Scientist: The feature that stands out on this target, a BrnT family toxin from Hyphomicrobiales, is a histidine on a strand, a polar ring set among greasy side chains. Here is the target sequence: MAQRRRRTSRSTALAFETAARVFADPFVLIEQDRIEGGEQRWQALGSVDGLAILLVAHTVYEVIRIISARKADPRERRRYEEEL
The binder is a nanobody, numbered straight along its chain. The starting design reads: QVQLQESGGGLVMTGGSLRLSCAVSGRTLYLSGTAWFRQAPGKEREFVSGMSYSDDSTYSADSVKDRFTISRDKTKNTVYLQMNSLKPEDTAVYYCAAKRNRFLIDYSDPSNYAYWGQGTQVTVSS

Backbone model:
Amino acid sequence: MAQRRRRTSRSTALAFETAARVFADPFVLIEQDRIEGGEQRWQALGSVDGLAILLVAHTVYEVIRIISARKADPRERRRYEEEL
Amino acid sequence: QVQLQESGGGLVMTGGSLRLSCAVSGRTLYLSGTAWFRQAPGKEREFVSGMSYSDDSTYSADSVKDRFTISRDKTKNTVYLQMNSLKPEDTAVYYCAAKRNRFLIDYSDPSNYAYWGQGTQVTVSS
Repeated sequence: MAQRRRRTSRSTALAFETAARVFADPFVLIEQDRIEGGEQRWQALGSVDGLAILLVAHTVYEVIRIISARKADPRERRRYEEEL
Repeated sequence: QVQLQESGGGLVMTGGSLRLSCAVSGRTLYLSGTAWFRQAPGKEREFVSGMSYSDDSTYSADSVKDRFTISRDKTKNTVYLQMNSLKPEDTAVYYCAAKRNRFLIDYSDPSNYAYWGQGTQVTVSS
């Protein structure tokens, strides 16, 4: 897999603002991912502006902390659409 | 993927009581809460009472807080609104709504709810 989109400092602020909007989607799917370093990680699959579906890795420790965000792949998009 | 169906509405005299039911079916595992809203003719839809599924906390509009009680029967996937001491001002179509997104914590905002029922008419006469 080519890693063009990185969770590097350069893209994080723009990706954060866009990714954060996924948590305003009333149809968001949120599932447990894994525990890492004693911290539960989650994945949010949700729509932004009705145009893009994103997969947003995050944690919740008093507040949501976004770890990464990318466009959903076709399988993930279908899963979101099937749960509407 | 979730269907809500209200029942129990009707005509009742001032001071009377009604219990509304909301049958919740479909893929209910993702739901984080339910609420009742109402809409009178010519008015905006307003929040009545809501319930969190995570801890069974309830929330109610000030105008109904001492008179209406939301409750849930988990085994029947049914949410209730017990309405006591009814007033003519309570006349409205009552809607059941369900939310998925647990991060949308304002239960009073109708845009936070993913699924809605068709409504049941409650009419309180003098």
What surrounds that histidine, His58?

Colleague: The target's Phe23, Ile30, Val60 and Ile64 lie around it. Nearby is a loop running through Asp25, Pro26, Phe27 and Val28, and at the chain's end come two acids, Glu82 and Glu83, then Leu84. Both the structures and the verdicts on binding here are calculated; none of them is an experimental measurement.

Scientist: The first trial is R100V, in CDR3. It swaps a long, positively charged side chain for a small greasy one. How does it fare against the starting design?

Colleague: Predicted affinity stays about level, so the starting design remains the running best. Neither version has a pose reliable enough to say what residue 100 touches, so the contacts can't explain the tie.

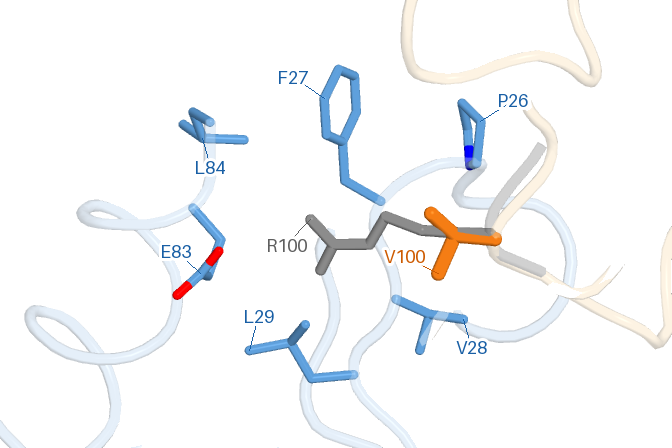
Close-up of R100V, with the old side chain in gray, the new one in orange and the target's Pro26, Phe27, Val28, Leu29, Glu83 and Leu84 in blue. These views use one predicted model apiece and draw its polar contacts as dashes; the description keeps to bonds found in a majority of the models.

Scientist: The next trial makes three replacements: R27N in CDR1, with Y113F and A114E in CDR3. One positive charge goes, a tyrosine loses its hydroxyl, and a small alanine becomes an acid.

Colleague: Together they are predicted to bind worse, and the running best stands. The fold of the complex is still too uncertain to read contacts before or after. With three changes at once, the loss can't be pinned on any one of them.

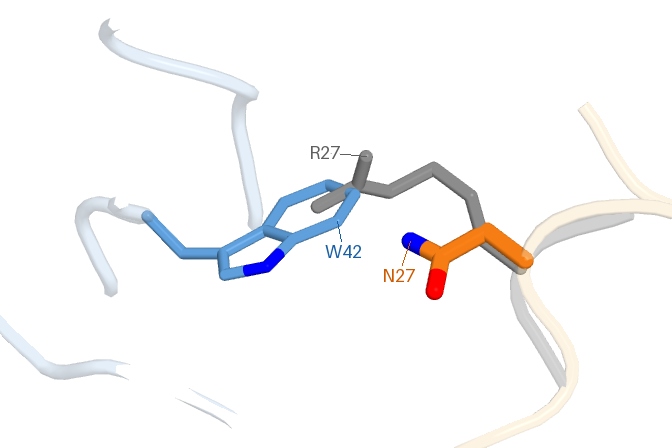
Close-up of R27N, with the old binder laid onto the new pose and the target's Trp42 drawn.

Scientist: Then R100I and Y113T, both in CDR3. Isoleucine is greasy like valine but larger, and threonine gives up tyrosine's aromatic ring.

Colleague: This pair is expected to reduce affinity, so it is not carried forward. R100V alone made no difference, which may point towards Y113T, but isoleucine is not valine, and no dependable contacts exist to settle it.

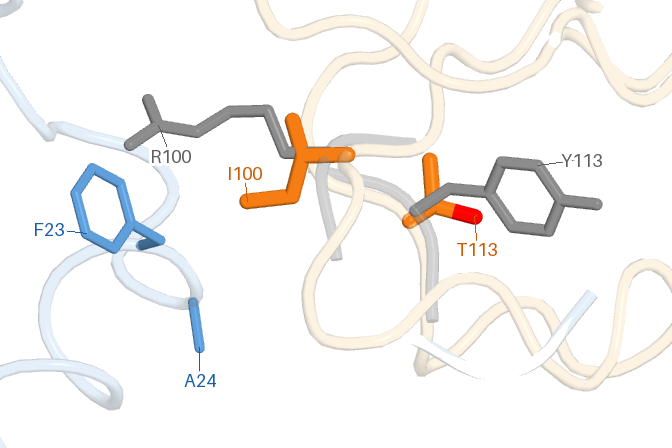
Close-up of R100I and Y113T, with the old binder laid onto the new pose and the target's Phe23 and Ala24 drawn.

Scientist: What about L31I in CDR1, D56G in CDR2 and L104G in CDR3? The first is a subtle change of shape, while the other two strip a side chain away.

Colleague: Predicted affinity falls, and the running best is unchanged. The modelled interface remains too unsure to show what these residues were doing, and the three effects can't be separated.

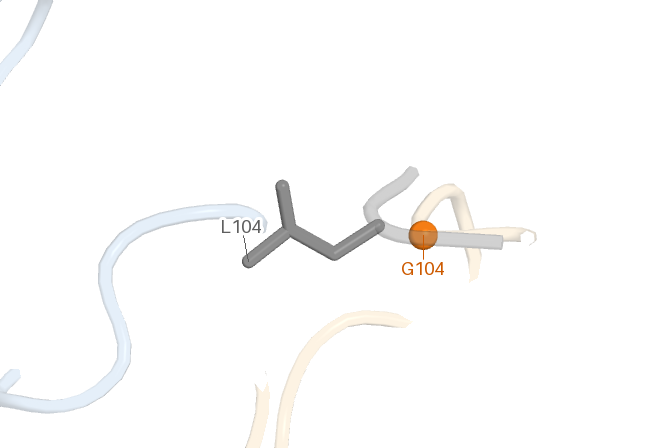
Close-up of L104G, with the old binder laid onto the new pose; no target residue is close enough to be drawn.

Scientist: The following trial is a single replacement in CDR1, Y30E: a large aromatic side chain for a negatively charged one.

Colleague: It is predicted to diminish binding, and Tyr30 stays. Here the loss does belong to one position. There is no firm pose on either side of the change, but an added negative charge probably sits poorly with a target site that carries acids of its own.

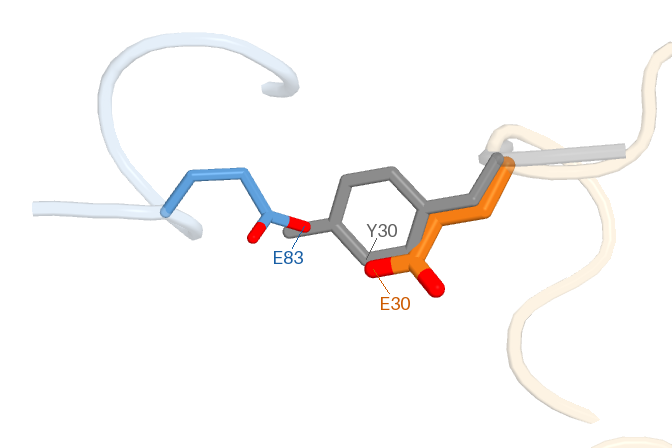
Close-up of Y30E, with the old binder laid onto the new pose and the target's Glu83 drawn.

Scientist: Now three in CDR3: R100H, R102M and L104F. Two arginines give way to a histidine and a methionine, and a leucine becomes a bulkier aromatic.

Colleague: The trio is predicted to bind worse than the running best, which is kept. The contacts are no more legible than before, so the result counts against the combination and not against any single member.

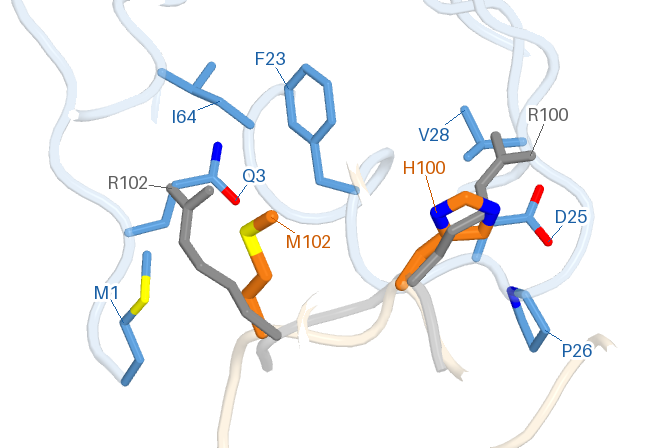
Close-up of R100H and R102M, with the old binder laid onto the new pose and the target's Met1, Gln3, Phe23, Asp25, Pro26, Val28 and Ile64 drawn.

Scientist: Another CDR3 set: R100Q, N101H and L104F. Arginine's charge is lost but its polarity kept, asparagine becomes a larger ring, and Phe104 returns.

Colleague: Again affinity is expected to drop, and nothing is carried forward. Both sets containing L104F do worse, yet each also alters Arg100 and one other residue, so that is a hint at most. No contacts can be trusted here either.

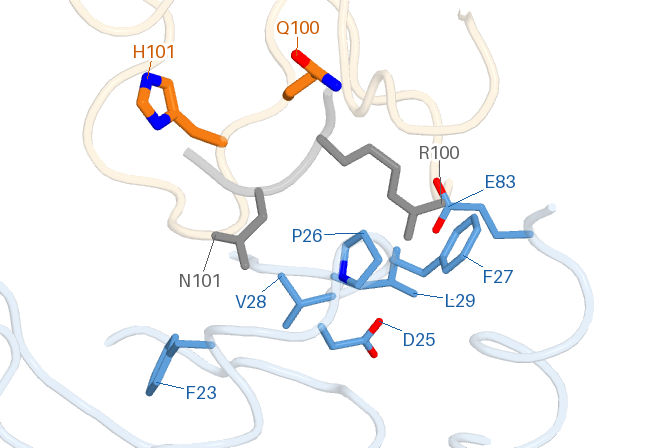
Close-up of R100Q and N101H, with the target's Phe23, Asp25, Pro26, Phe27, Val28, Leu29 and Glu83 drawn.

Scientist: Next come S32T in CDR1 and R102P in CDR3. One adds a methyl group, and the other replaces a long charged chain with a compact, nonpolar proline.

Colleague: The pair is predicted to boost binding, and it becomes the running best. The pose is now firm enough to read, but neither Thr32 nor Pro102 holds a lasting contact with the target. The contacts therefore leave the gain unexplained, and it belongs to the two together.

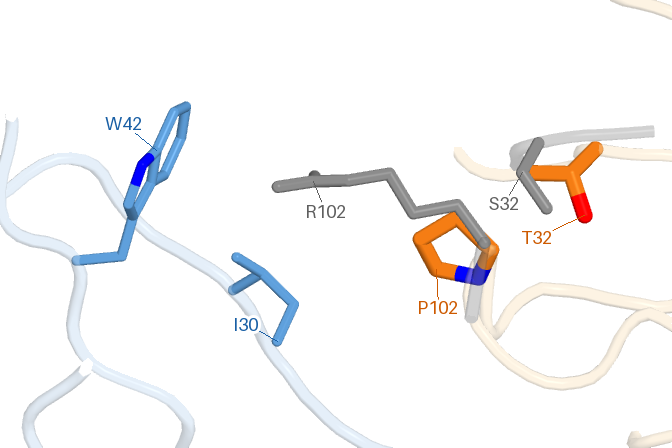
Close-up of S32T and R102P, with the target's Ile30 and Trp42 drawn.

Scientist: On that design, S111R and Y113D are tried in CDR3. A small polar residue gains a positive charge, and an aromatic one becomes an acid.

Colleague: Predicted affinity falls a long way, and both replacements are dropped. Before the change, Ser111 and Tyr113 only graze the target's Pro26; afterwards the model no longer settles on a reliable pose. A likely reason is that proline offers a charged side chain no partner, though the two changes are not tested apart.

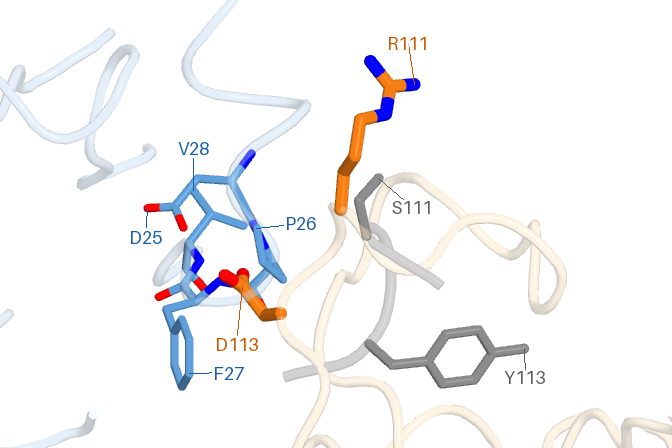
Close-up of S111R and Y113D, with the variant laid onto the earlier design's pose and the target's Asp25, Pro26, Phe27 and Val28 drawn.

Scientist: The next trial is F103Y, at the middle of CDR3. The ring stays and a hydroxyl is added.

Colleague: It is predicted to bind better, and Tyr103 joins the running best. Phe103 already rests against the target's Phe23, Ile30, Val60 and Ile64. Tyr103 keeps all four, adds contact with His58 and forms a hydrogen bond to it. The inference is that the hydroxyl satisfies a polar group inside a greasy pocket. Elsewhere, the binder's Arg27 now meets Glu83, Tyr30 meets Leu29 and Pro102 meets Ile30, while Leu104 loses its contact with Pro26.

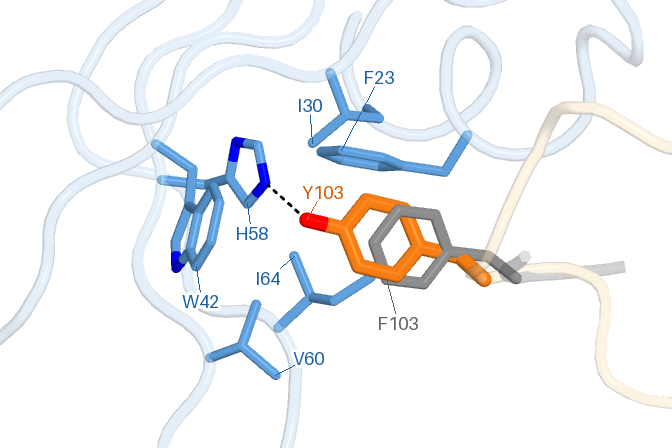
Close-up of F103Y, with the target's Phe23, Ile30, Trp42, His58, Val60 and Ile64 drawn.

Scientist: Then three at once: L29D in CDR1, S52D in CDR2, and R100V again in CDR3. Two add negative charge, and one removes a positive charge.

Colleague: Together they are expected to enhance affinity, and all three are carried forward. It is a puzzling gain. Arg100 had been hydrogen-bonding to the backbone of the target's Phe27 and Glu83 and lying against Phe27; Val100 makes only faint contact with Pro26, Phe27 and Val28. Positions 29 and 52 have no steady contact before or after. At the binder's first residue, Gln1, a backbone hydrogen bond shifts from Leu84 to Glu83, and Ala114 loses its contact with Pro26. None of this clearly accounts for the improvement, and no one replacement can claim it.

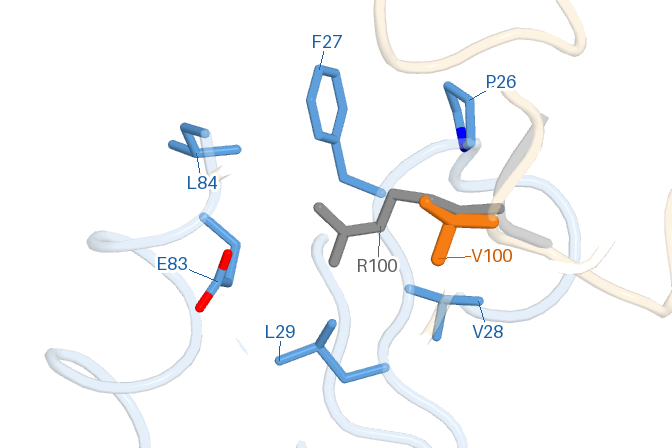
Close-up of R100V, with the target's Pro26, Phe27, Val28, Leu29, Glu83 and Leu84 drawn.

Scientist: Back to CDR1 for Y30L, which trades an aromatic side chain with a hydroxyl for a smaller, wholly greasy one.

Colleague: Predicted affinity rises, and Leu30 enters the running best. Tyr30 touches the target's Leu29 and Glu31 and hydrogen-bonds to Glu31. Leu30 gives up that bond, keeps Leu29 and reaches the Glu83 side chain instead. Greasy contact with Leu29 probably suits this spot, which also fits the poor result for the charged Y30E.

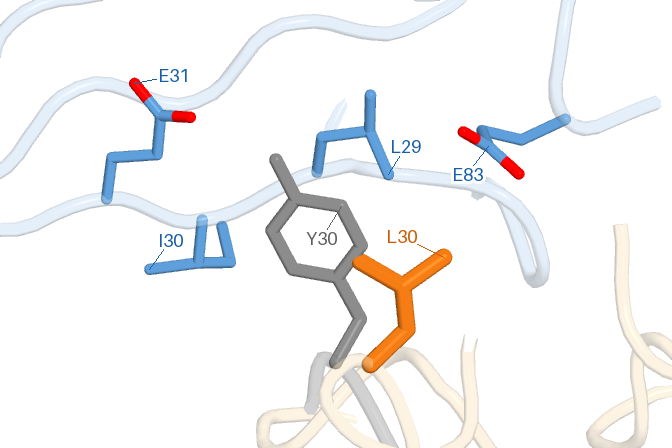
Close-up of Y30L, with the target's Leu29, Ile30, Glu31 and Glu83 drawn.

Scientist: Now Y103F, which takes the hydroxyl off residue 103 again, this time in the newer design.

Colleague: This is predicted to bind worse, so Tyr103 stays. Phe103 still lies against Phe23, Ile30, Val60 and Ile64 but loses both the contact and the hydrogen bond with His58. Asn101 picks up a contact with Asp25, evidently without making up the difference. Since the hydroxyl helps when added and costs when removed, the bond to His58 is the likeliest reason.

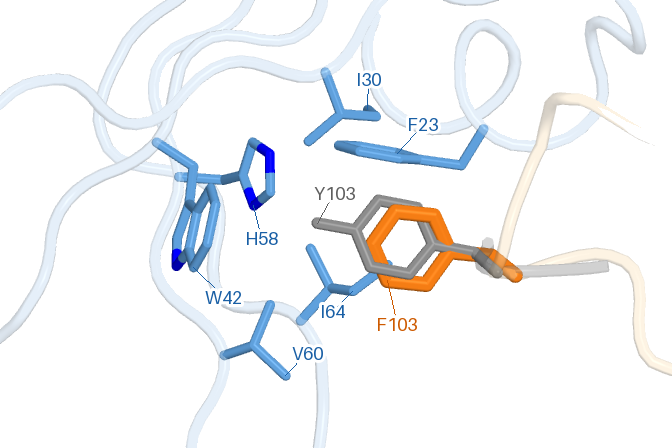
Close-up of Y103F, with the target's Phe23, Ile30, Trp42, His58, Val60 and Ile64 drawn.

Scientist: Another trio follows: S57R in CDR2, with I105T and N112S in CDR3. That is an added positive charge, a greasy residue made polar, and a polar one made smaller.

Colleague: Little changes in predicted affinity, and the running best is kept. Residues 57 and 105 have no steady contact with the target in either version, and residue 112 just brushes Pro26 both times. A flat result is reasonable for side chains with so little to lose.

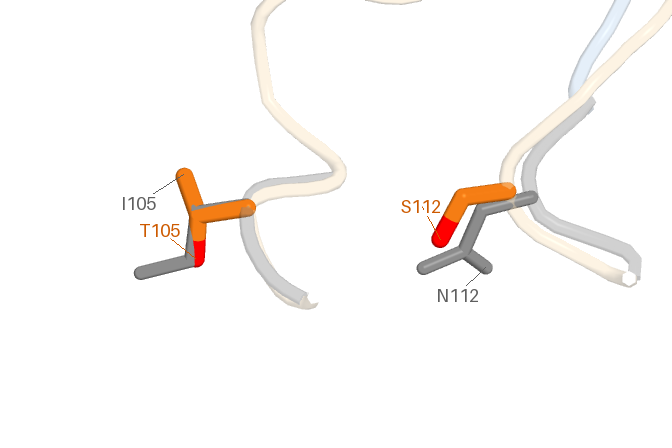
Close-up of I105T and N112S; no target residue is close enough to be drawn.

Scientist: And P110Q with S111T, also in CDR3? Proline becomes a longer polar residue, and serine gains a methyl group.

Colleague: The prediction is essentially a draw, so neither is adopted. Residue 110 stays clear of the target, and residue 111 skims Pro26 as before. Unlike S111R, S111T brings no charge.

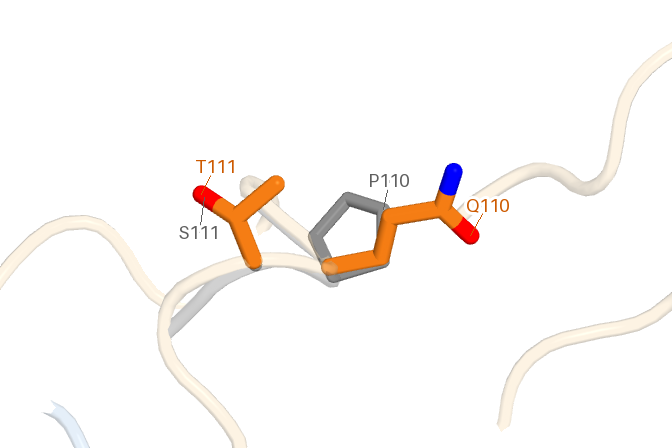
Close-up of P110Q and S111T; no target residue is close enough to be drawn.

Scientist: T34A in CDR1 replaces a small polar side chain with a smaller nonpolar one. What does that do?

Colleague: It leaves predicted binding about where it was, and Thr34 remains. The residue has no lasting contact with the target in either form, so the interface has little to register.

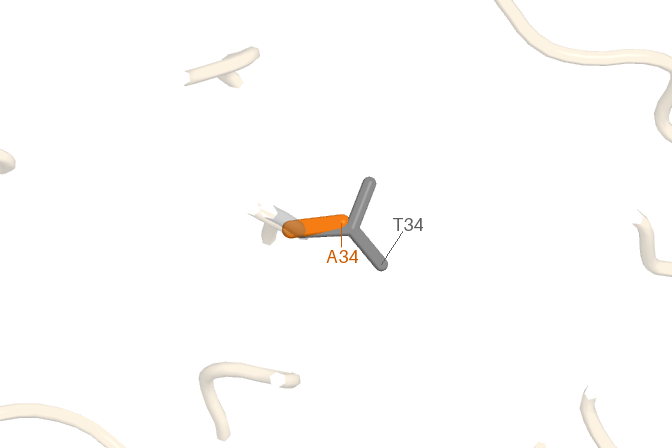
Close-up of T34A; no target residue is close enough to be drawn.

Scientist: Which design is the overall best, then?

Colleague: The one that took up Y30L. It also carries S32T, R102P, F103Y, L29D, S52D and R100V, and it is predicted to bind far better than the starting design, through an interface modelled with confidence. Its sequence is: QVQLQESGGGLVMTGGSLRLSCAVSGRTDLLTGTAWFRQAPGKEREFVSGMDYSDDSTYSADSVKDRFTISRDKTKNTVYLQMNSLKPEDTAVYYCAAKVNPYLIDYSDPSNYAYWGQGTQVTVSS

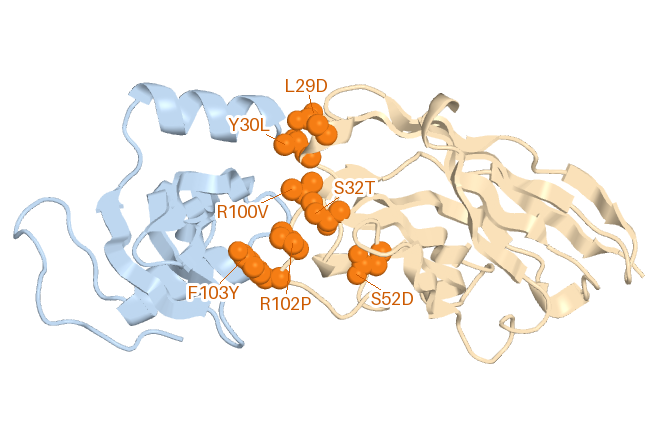
The whole final complex, with the target in pale blue, the binder in pale orange and the side chains that differ from the start as orange spheres.

Scientist: What does this target want from a binder?

Colleague: Above all, the predictions favor a tyrosine at 103: an aromatic ring for the greasy pocket of Phe23, Ile30, Val60 and Ile64, with a hydroxyl for His58. That lesson is the firmest, because it is tested in both directions. At 30, they favor a greasy side chain against Leu29; leucine beats tyrosine, and glutamate does worse than tyrosine.

Scientist: And the rest of the interface?

Colleague: Arg27 forms a salt bridge with Glu83, so a positive charge fits there. Gln1 bonds to Glu83 through its backbone and to the backbone of Leu84 through its side chain. The side chain of Asn101 hydrogen-bonds to the backbone of Phe23 and Asp25, which calls for a polar group. Pro102 rests on Ile30, Leu104 on Ala24 and Pro26, and Ala114 on Phe27, all places for compact, nonpolar side chains. Tyr115 covers Phe27 and bonds to the backbone of Glu83. Gln1 and Tyr115 are never varied, and changes at 27, 101, 104 and 114 are tried only in company, so those preferences rest mainly on the modelled contacts.

Scientist: What should be avoided?

Colleague: A negative charge at 30, losing the hydroxyl at 103, and the paired charges of S111R and Y113D beside Pro26. Arg100 seems dispensable: valine there is neutral alone and part of a later gain, despite the contacts it gives up. Positions that hardly meet the target, such as 34, 57, 105 and 110, offer little to work with in the replacements tried.